# Fitting an antibody to the helix and strand of a WGR domain

A binder at this site faces a mixed chemical problem. A helix presents charged side chains among small alanines and threonines, while a neighboring strand and loop offer nonpolar patches and exposed backbone. Covering such a surface means displacing water without leaving charges and polar groups unpartnered.

The target was a WGR domain-containing protein from Pseudomonadota (a predicted DNA-binding domain in MolR), and the binder was an antibody Fv. All structures and effects on binding described here came from computation, not experiment.

Target sequence: MRRFELIEGNSSKFWEVEQAASDLNIRWGRIGTAGQSQTKPCADAAKASAAPTRLVAEKTGKGYAEKSVSRRARRSAHRRRNPRR

Starting binder: VH: EVQLQESGPSLVKPSQTLSLTCSVTGDSISSGRWSWIRKFPGNKLEYMGYILYAGGTGYHPSLKSRISITRDTSKNQYYLQLNSVTTEDTATYYCASPSLEVWGAGTTVTVSS VL: DIVLTQSPATLSVTPGDSVSLSCRASQSLHDVLHWYQQKSHESPRLLIKYASELLSGIPSRFSGSGSGTDFTLSINSVETEDFGMYFCQQNVQPIYTFGGGTKLEIK

Predicted structure:
């Protein structure tokens, strides 16, 4: 997941992008809020892998700056079930 | 329409500081990413660095110890300062708008005794 | 640290010839590669953005193609005003880089 921020006057915005299989998960809004999100399907995983490059270039041209994001190994939301009762 | 114009000295002595101004009209430098680029004799272009609306900067690694890009949003100007110049800094210097879509006319700076 | 390698370094042609200029990247750019023209005593002019998107006002004899690491600028039927330097440029990384340039000159 990559995160970008734009701070201009009293305006503070974020934009995030993450690939999930053949989809792009995009999130944006006011810094410090949950914001809004959108999932954009791509034709395949290769196109989903490539698409953030252009989106990022467009955002950085507008003055967004990439931020370091803490990486933490994500565990599946699913717990392993005990085999038997 | 966006226009950019570089200004500053055309001759600088070795070891001195090169200072250039980019004056911007037709757009506000309080938005987007504004750049300095130079072209060496022999037609090689080098992206020197940028300044953001909030004042954040990024610089070419080979220049990082000597370069400073600043701005004055009230004058709609941004500036290049390059310290400790040598003859290898002789080049035409350009400022450019976001995504390098519009370039200034360029100013040729010669570094010589 | 993305290196752009342009070839050939010089291309000598007669007006009316069609030509292709190459730009190769050291790592994938997707389509984030742009082409500039610089004539003598002029500033660089953006011709093509994002590999193939021709800017308004640029003659249709210019076109761009490619993605990933291999990109081509094509000029169909070169005109005398087309002679000059051509540069590719990437903005995938925060510090942009340019190719070494191709000089298009009259034969």
């Amino acid at each position: 997941m990559r995160r970008f921020e734009l701070i201009e006057g009293n305006s503070s915005k974020f934009w995030e992008v993450e690939q999930a299989a053949s989809d792009l998960n995009i999130r944006w809004g006011r810094i410090g809020t949950a914001g809004q999100s959108q999932t954009k399907p791509c034709a395949d995983a290769a196109k989903a892998s490539a698409a953030p490059t252009r989106l990022v270039a467009e955002k950085t041209g507008k003055g967004y700056a990439e931020k370091s994001v803490s990486r933490r190994a994500r565990r599946s939301a699913h717990r392993r079930r005990n085999p038997r009762r | 329409e966006v226009q950019l114009q570089e200004s500053g000295p055309s001759l600088v002595k070795p070891s001195q500081t090169l200072s250039l101004t980019c004056s911007v009209t037709g757009d506000s430098i309080s938005s987007g990413r504004w750049s300095w680029i130079r072209k060496f004799p022999g037609n090689k272009l080098e992206y020197m660095g940028y300044i953001l609306y909030a004042g954040g900067t990024g610089y070419h690694p080979s220049l990082k110890s000597r370069i400073s890009i600043t701005r004055d949003t009230s004058k709609n100007q941004y500036y290049l300062q390059l310290n400790s110049v040598t003859t290898e800094d002789t080049a035409t210097y350009y400022c450019a708008s976001p995504s390098l879509e519009v370039w200034g006319a360029g100013t040729t700076v010669t570094v010589s005794s | 640290d993305i290196v752009l390698t342009q070839s050939p370094a010089t291309l000598s042609v007669t007006p009316g010839d069609s030509v292709s200029l190459s730009c190769r990247a050291s790592q994938s750019l997707h389509d984030v590669l742009h082409w500039y023209q610089q004539k003598s005593h002029e500033s660089p002019r953006l011709l093509i953005k994002y590999a193939s998107e021709l800017l308004s006002g640029i003659p249709s004899r210019f076109s761009g193609s490619g993605s990933g690491t291999d990109f081509t600028l094509s000029i169909n039927s070169v005109e005398t005003e087309d002679f000059g330097m051509y540069f590719c440029q990437q903005n995938v990384q925060p510090i942009y880089t340019f190719g070494g340039g191709t000089k298009l000159e009259i034969k």

Numbering runs sequentially along each chain. In the starting model, VL faced the helix, where VL D31 and VL E53 formed salt bridges with target R54. VH lay against the strand and loop. Each variant was compared with the parent sequence, the best design up to that point.

## 1. VH P98S

With VH P98S, the binder was predicted to underperform the parent sequence. The proline, in CDR-H3, had only grazed target G61, and the variant could not be placed reliably on the target. Serine frees a backbone that proline restrains, which may have mattered in this background, but so small a contact explains little.

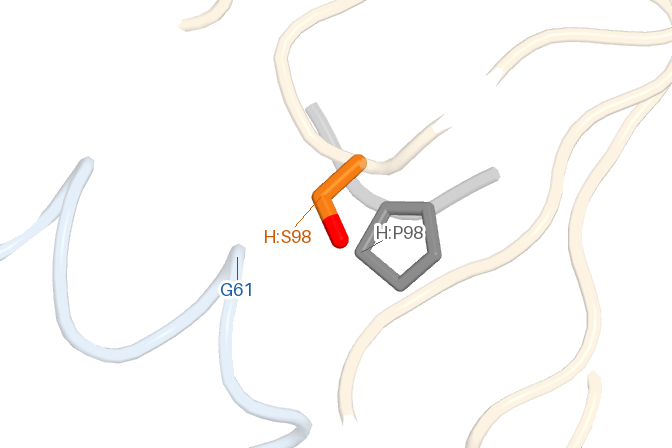
VH P98S beside target G61, with the old side chain in gray, the new one in orange and the target in blue. Only one of the repeated predictions is pictured each time, with dashes for its possible hydrogen bonds; the description keeps to bonds found in a majority of the models.

## 2. VL P94T

Once VL P94T was made, the predicted interaction stayed about level with that of the parent sequence. Neither residue at this CDR-L3 position touched the target consistently. Elsewhere, VH Y53 gained packing and a backbone hydrogen bond with target G9, without evident benefit. The mutation was not kept.

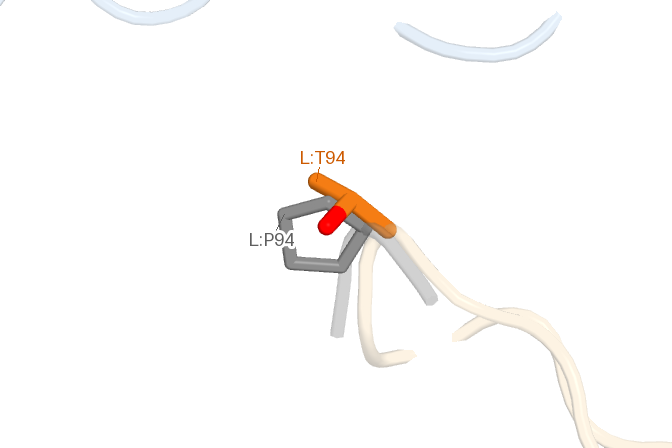
VL P94T, with no target residue near enough to draw.

## 3. VH P98M

For the binder carrying VH P98M, the computed association was disfavored relative to the parent sequence. A long, flexible side chain replaced the ring beside target G61, and no dependable pose emerged. Neither a small polar nor a larger nonpolar replacement had suited the starting design here.

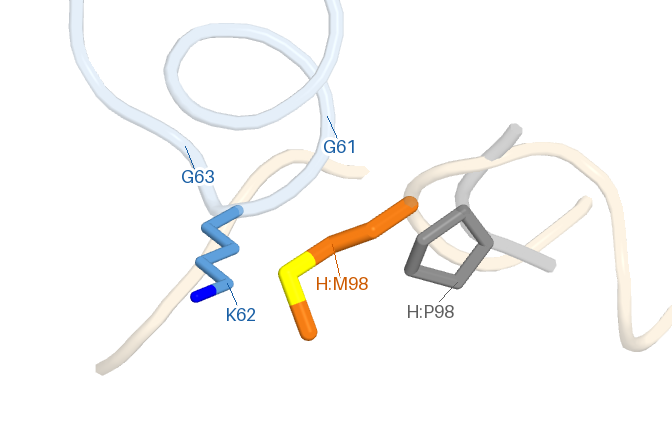
VH P98M with target G61, K62 and G63.

## 4. VH S31Y and VL D31W/Y50E/E53Y

The variant combining VH S31Y with VL D31W/Y50E/E53Y was predicted to lower affinity. It removed both carboxylates paired with target R54 and the tyrosine packed against it, while enlarging a serine that skimmed target E8. Its binding mode was unresolved. The new VL E50 apparently could not compensate, although no single mutation can be blamed.

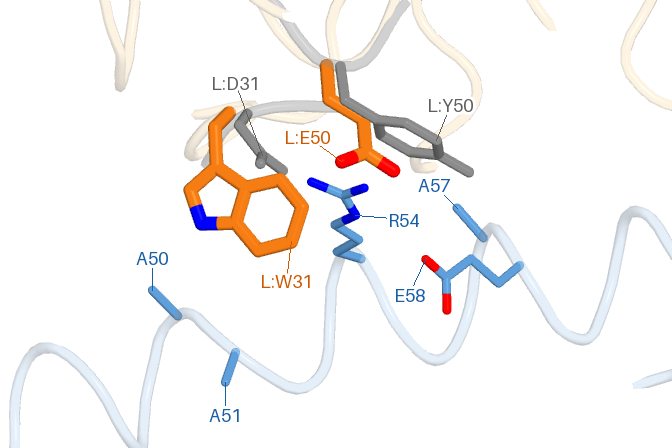
VL Y50E/D31W overlaid on the parent's pose, with target A50, A51, R54, A57 and E58.

## 5. VH L52V/S99G and VL D31S/E53L

Predicted binding by VH L52V/S99G with VL D31S/E53L trailed that of the parent sequence. The VH mutations shortened a leucine resting on target G63 and removed a serine side chain near target G61. The VL mutations again eliminated both salt bridges to target R54, a plausible shared cause, though the variant's position was too uncertain to confirm it.

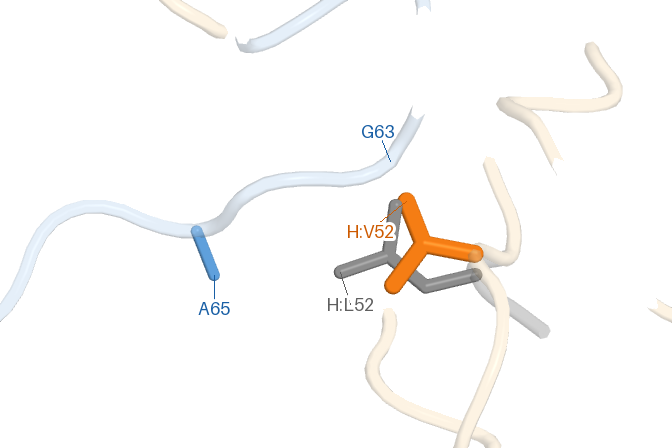
VH L52V overlaid on the parent's pose, with target G63 and A65.

## 6. VL V32I/V92P

With VL V32I/V92P, the binder was expected to underperform the parent sequence. VL V32 had nestled against target T53, R54 and A57, and VL V92 against target T53. No clear pose was found. Isoleucine may have crowded the helix, or proline may have reshaped CDR-L3.

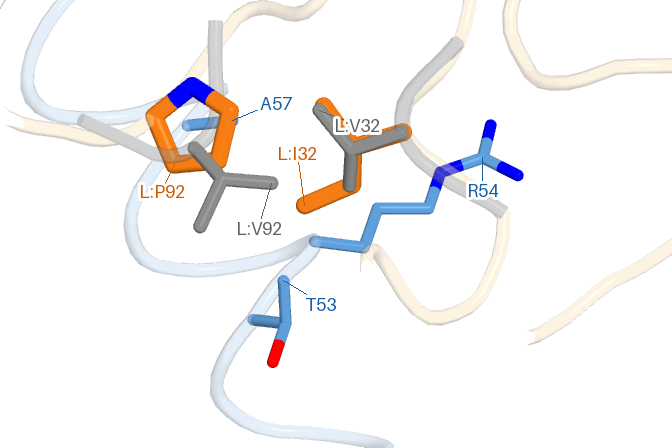
VL V32I/V92P overlaid on the parent's pose, with target T53, R54 and A57.

## 7. VH Y53D

Once VH Y53D was made, the modelled interaction was roughly preserved. The tyrosine in CDR-H2 had covered target L6, I7 and E8 and hydrogen-bonded to the I7 backbone. Aspartate only brushed these residues and target G63. Losing so much contact with so little effect suggests that the ring contributed less than its size implied. The parent sequence was retained.

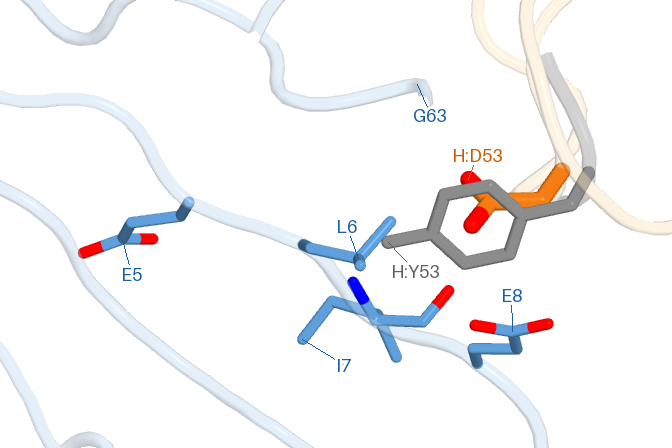
VH Y53D with target E5, L6, I7, E8 and G63.

## 8. VH R33I and VL Y50G

For the binder carrying VH R33I and VL Y50G, predicted association was less favorable than for the parent sequence. The arginine had lightly touched target T60, G61 and G63, and the tyrosine had lain against target R54. The variant lacked a well-defined pose. Glycine leaves nothing to cover that arginine, a possible cost that cannot be separated from the VH change.

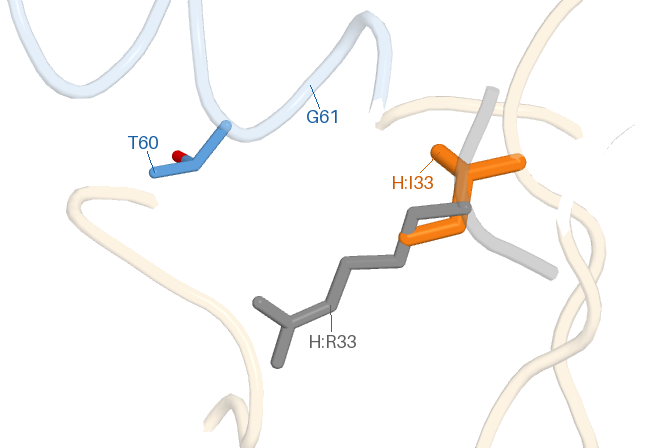
VH R33I with target T60 and G61.

## 9. VH S30T/P98S and VL L29I/I95L

Variant VH S30T/P98S with VL L29I/I95L was computed to be affinity-lowering. VH S30, VH P98 and VL L29 had made marginal contact with target E8, G61 and T53, respectively, and VL I95 had no persistent contact. Placement was again uncertain. VH P98S had already been unfavorable alone, so the conservative substitutions need not have been responsible.

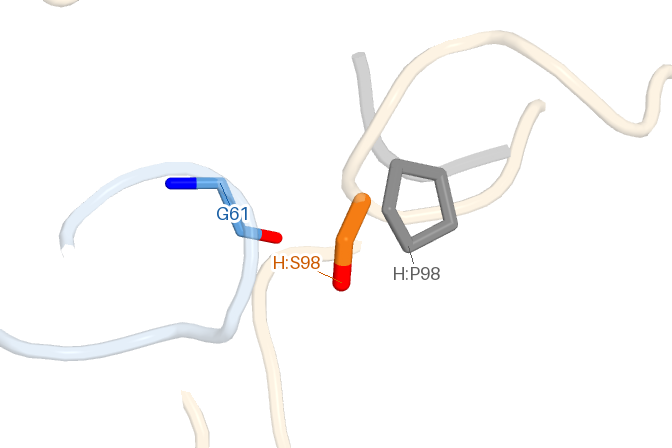
VH P98S near target G61.

## 10. VL D31N

Modelled binding by VL D31N fell behind that of the parent sequence, with no trustworthy pose. Asparagine is about the size of aspartate but neutral, so it cannot form the salt bridge with target R54. This single mutation gave the cleanest evidence that the CDR-L1 charge mattered, even with VL E53 still present.

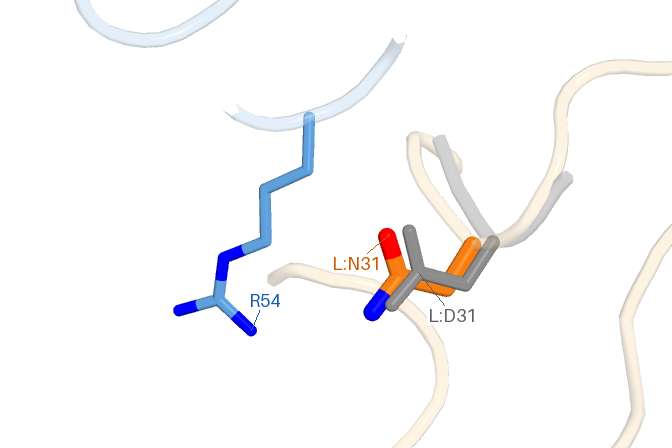
VL D31N with target R54.

## 11. VH L52I and VL D31E/V32T/Y50W

With VH L52I and VL D31E/V32T/Y50W, the binder was predicted to outperform the parent sequence. VL E31 kept the salt bridge to target R54 and added packing against it, consistent with glutamate's extra methylene. The broader ring of VL W50 extended from target R54 to A57 and E58, while VL T32 touched the helix more lightly than valine had. VH I52 reached target A65 as well as G63.

Wider coverage with the charges intact probably helped, but individual contributions were not isolated. All four mutations were carried forward.

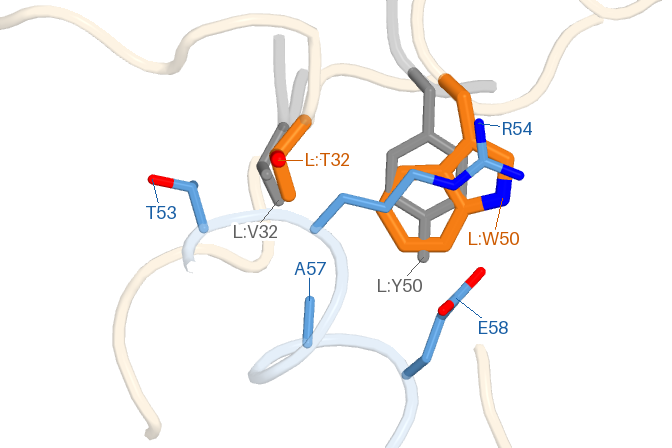
VL Y50W/V32T with target T53, R54, A57 and E58.

## 12. VL T32R

Once VL T32R was made, the predicted interaction was severely undermined. Threonine had sat lightly against target T53, R54 and A57, whereas the arginine variant had no credible pose. A long cation here would probably crowd the helix and repel target R54.

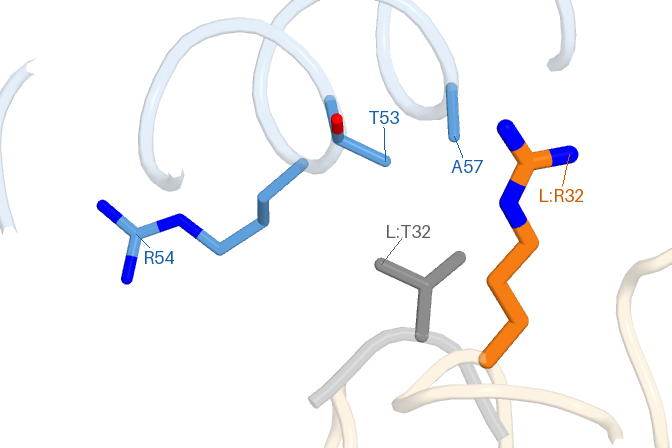
VL T32R with target T53, R54 and A57.

## 13. VL P94T

For the binder carrying VL P94T, computed association was favored over the parent sequence, and the mutation was kept. Neither residue made lasting target contact, so the contacts do not explain the gain. The same mutation had been neutral in variant 2, suggesting an effect on the loop that depended on the surrounding sequence.

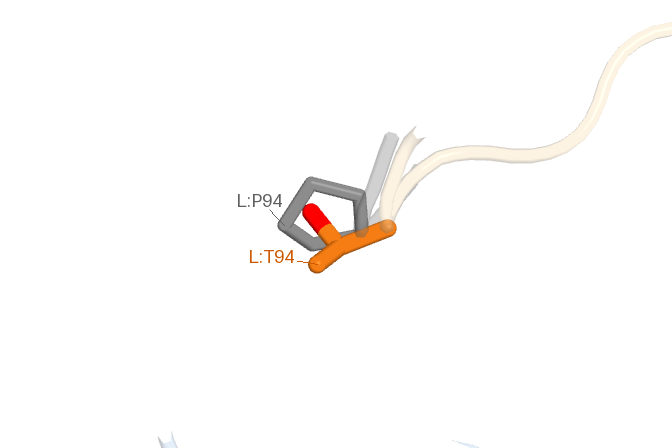
VL P94T, with no target residue within drawing range.

## 14. VH I29V

Variant VH I29V was predicted to enhance affinity and became the parent sequence. Neither side chain engaged the target steadily, but nearby VH S31 exchanged packing on target E8 for a hydrogen bond to it. The smaller valine may have let CDR-H1 settle differently.

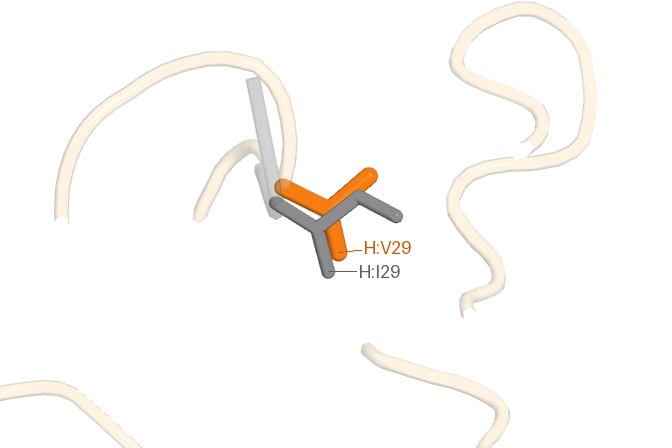
VH I29V, with no target residue close enough to show.

## 15. VH G56Y/P98S

Predicted binding by VH G56Y/P98S surpassed that of the parent sequence, and both mutations were kept. Glycine had made no regular contact, whereas tyrosine reached from CDR-H2 to hydrogen-bond with target K67. VH S98 grazed target G61, as proline had. The new bond is a plausible explanation, but VH G56Y was never tested alone, and VH P98S may have behaved differently in this background.

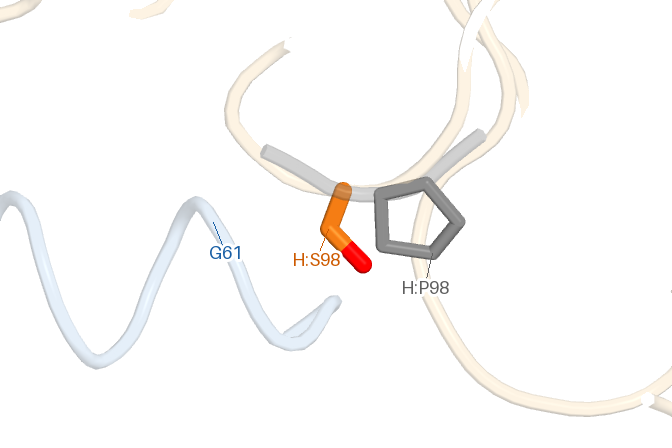
VH P98S next to target G61.

## What the target wants

Variant 15 was the best design overall, with a confidently modelled interface and predicted binding far better than at the start. It carried VH I29V/L52I/G56Y/P98S and VL D31E/V32T/Y50W/P94T.

Final binder: VH: EVQLQESGPSLVKPSQTLSLTCSVTGDSVSSGRWSWIRKFPGNKLEYMGYIIYAGYTGYHPSLKSRISITRDTSKNQYYLQLNSVTTEDTATYYCASSSLEVWGAGTTVTVSS VL: DIVLTQSPATLSVTPGDSVSLSCRASQSLHETLHWYQQKSHESPRLLIKWASELLSGIPSRFSGSGSGTDFTLSINSVETEDFGMYFCQQNVQTIYTFGGGTKLEIK

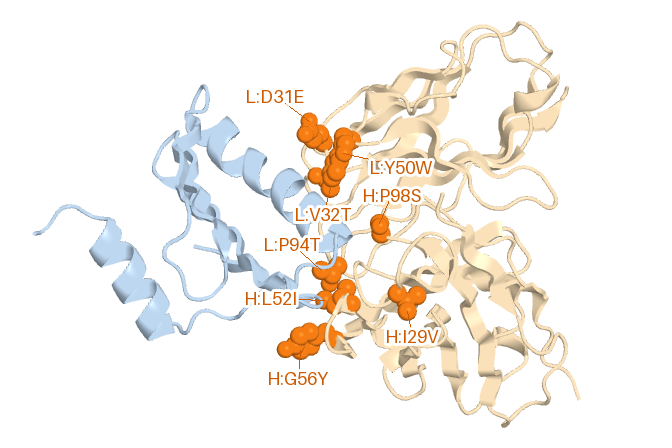
The final complex, with the target in pale blue, the binder in pale orange and the changed side chains as orange spheres.

On the helix, the predictions favor surrounding target R54 with carboxylates at VL 31 and 53 and a broad aromatic at VL 50. The evidence is most direct for the charge at VL 31. A compact residue suits VL 32. In the final model, VL H30 and V92 packed against target T53, and VL T94 had come to rest on target T60.

On the strand and loop, they favor a branched nonpolar residue at VH 52 over target G63 and A65, with hydrogen-bond partners for target K67 (VH Y56) and E8 (finally the backbone of VH G32). VH Y53 covered the strand, although its ring was dispensable in the starting design.

The predictions argue against neutralizing VL 31, stripping the acidic and aromatic groups from around target R54, or placing a bulky positive residue at VL 32.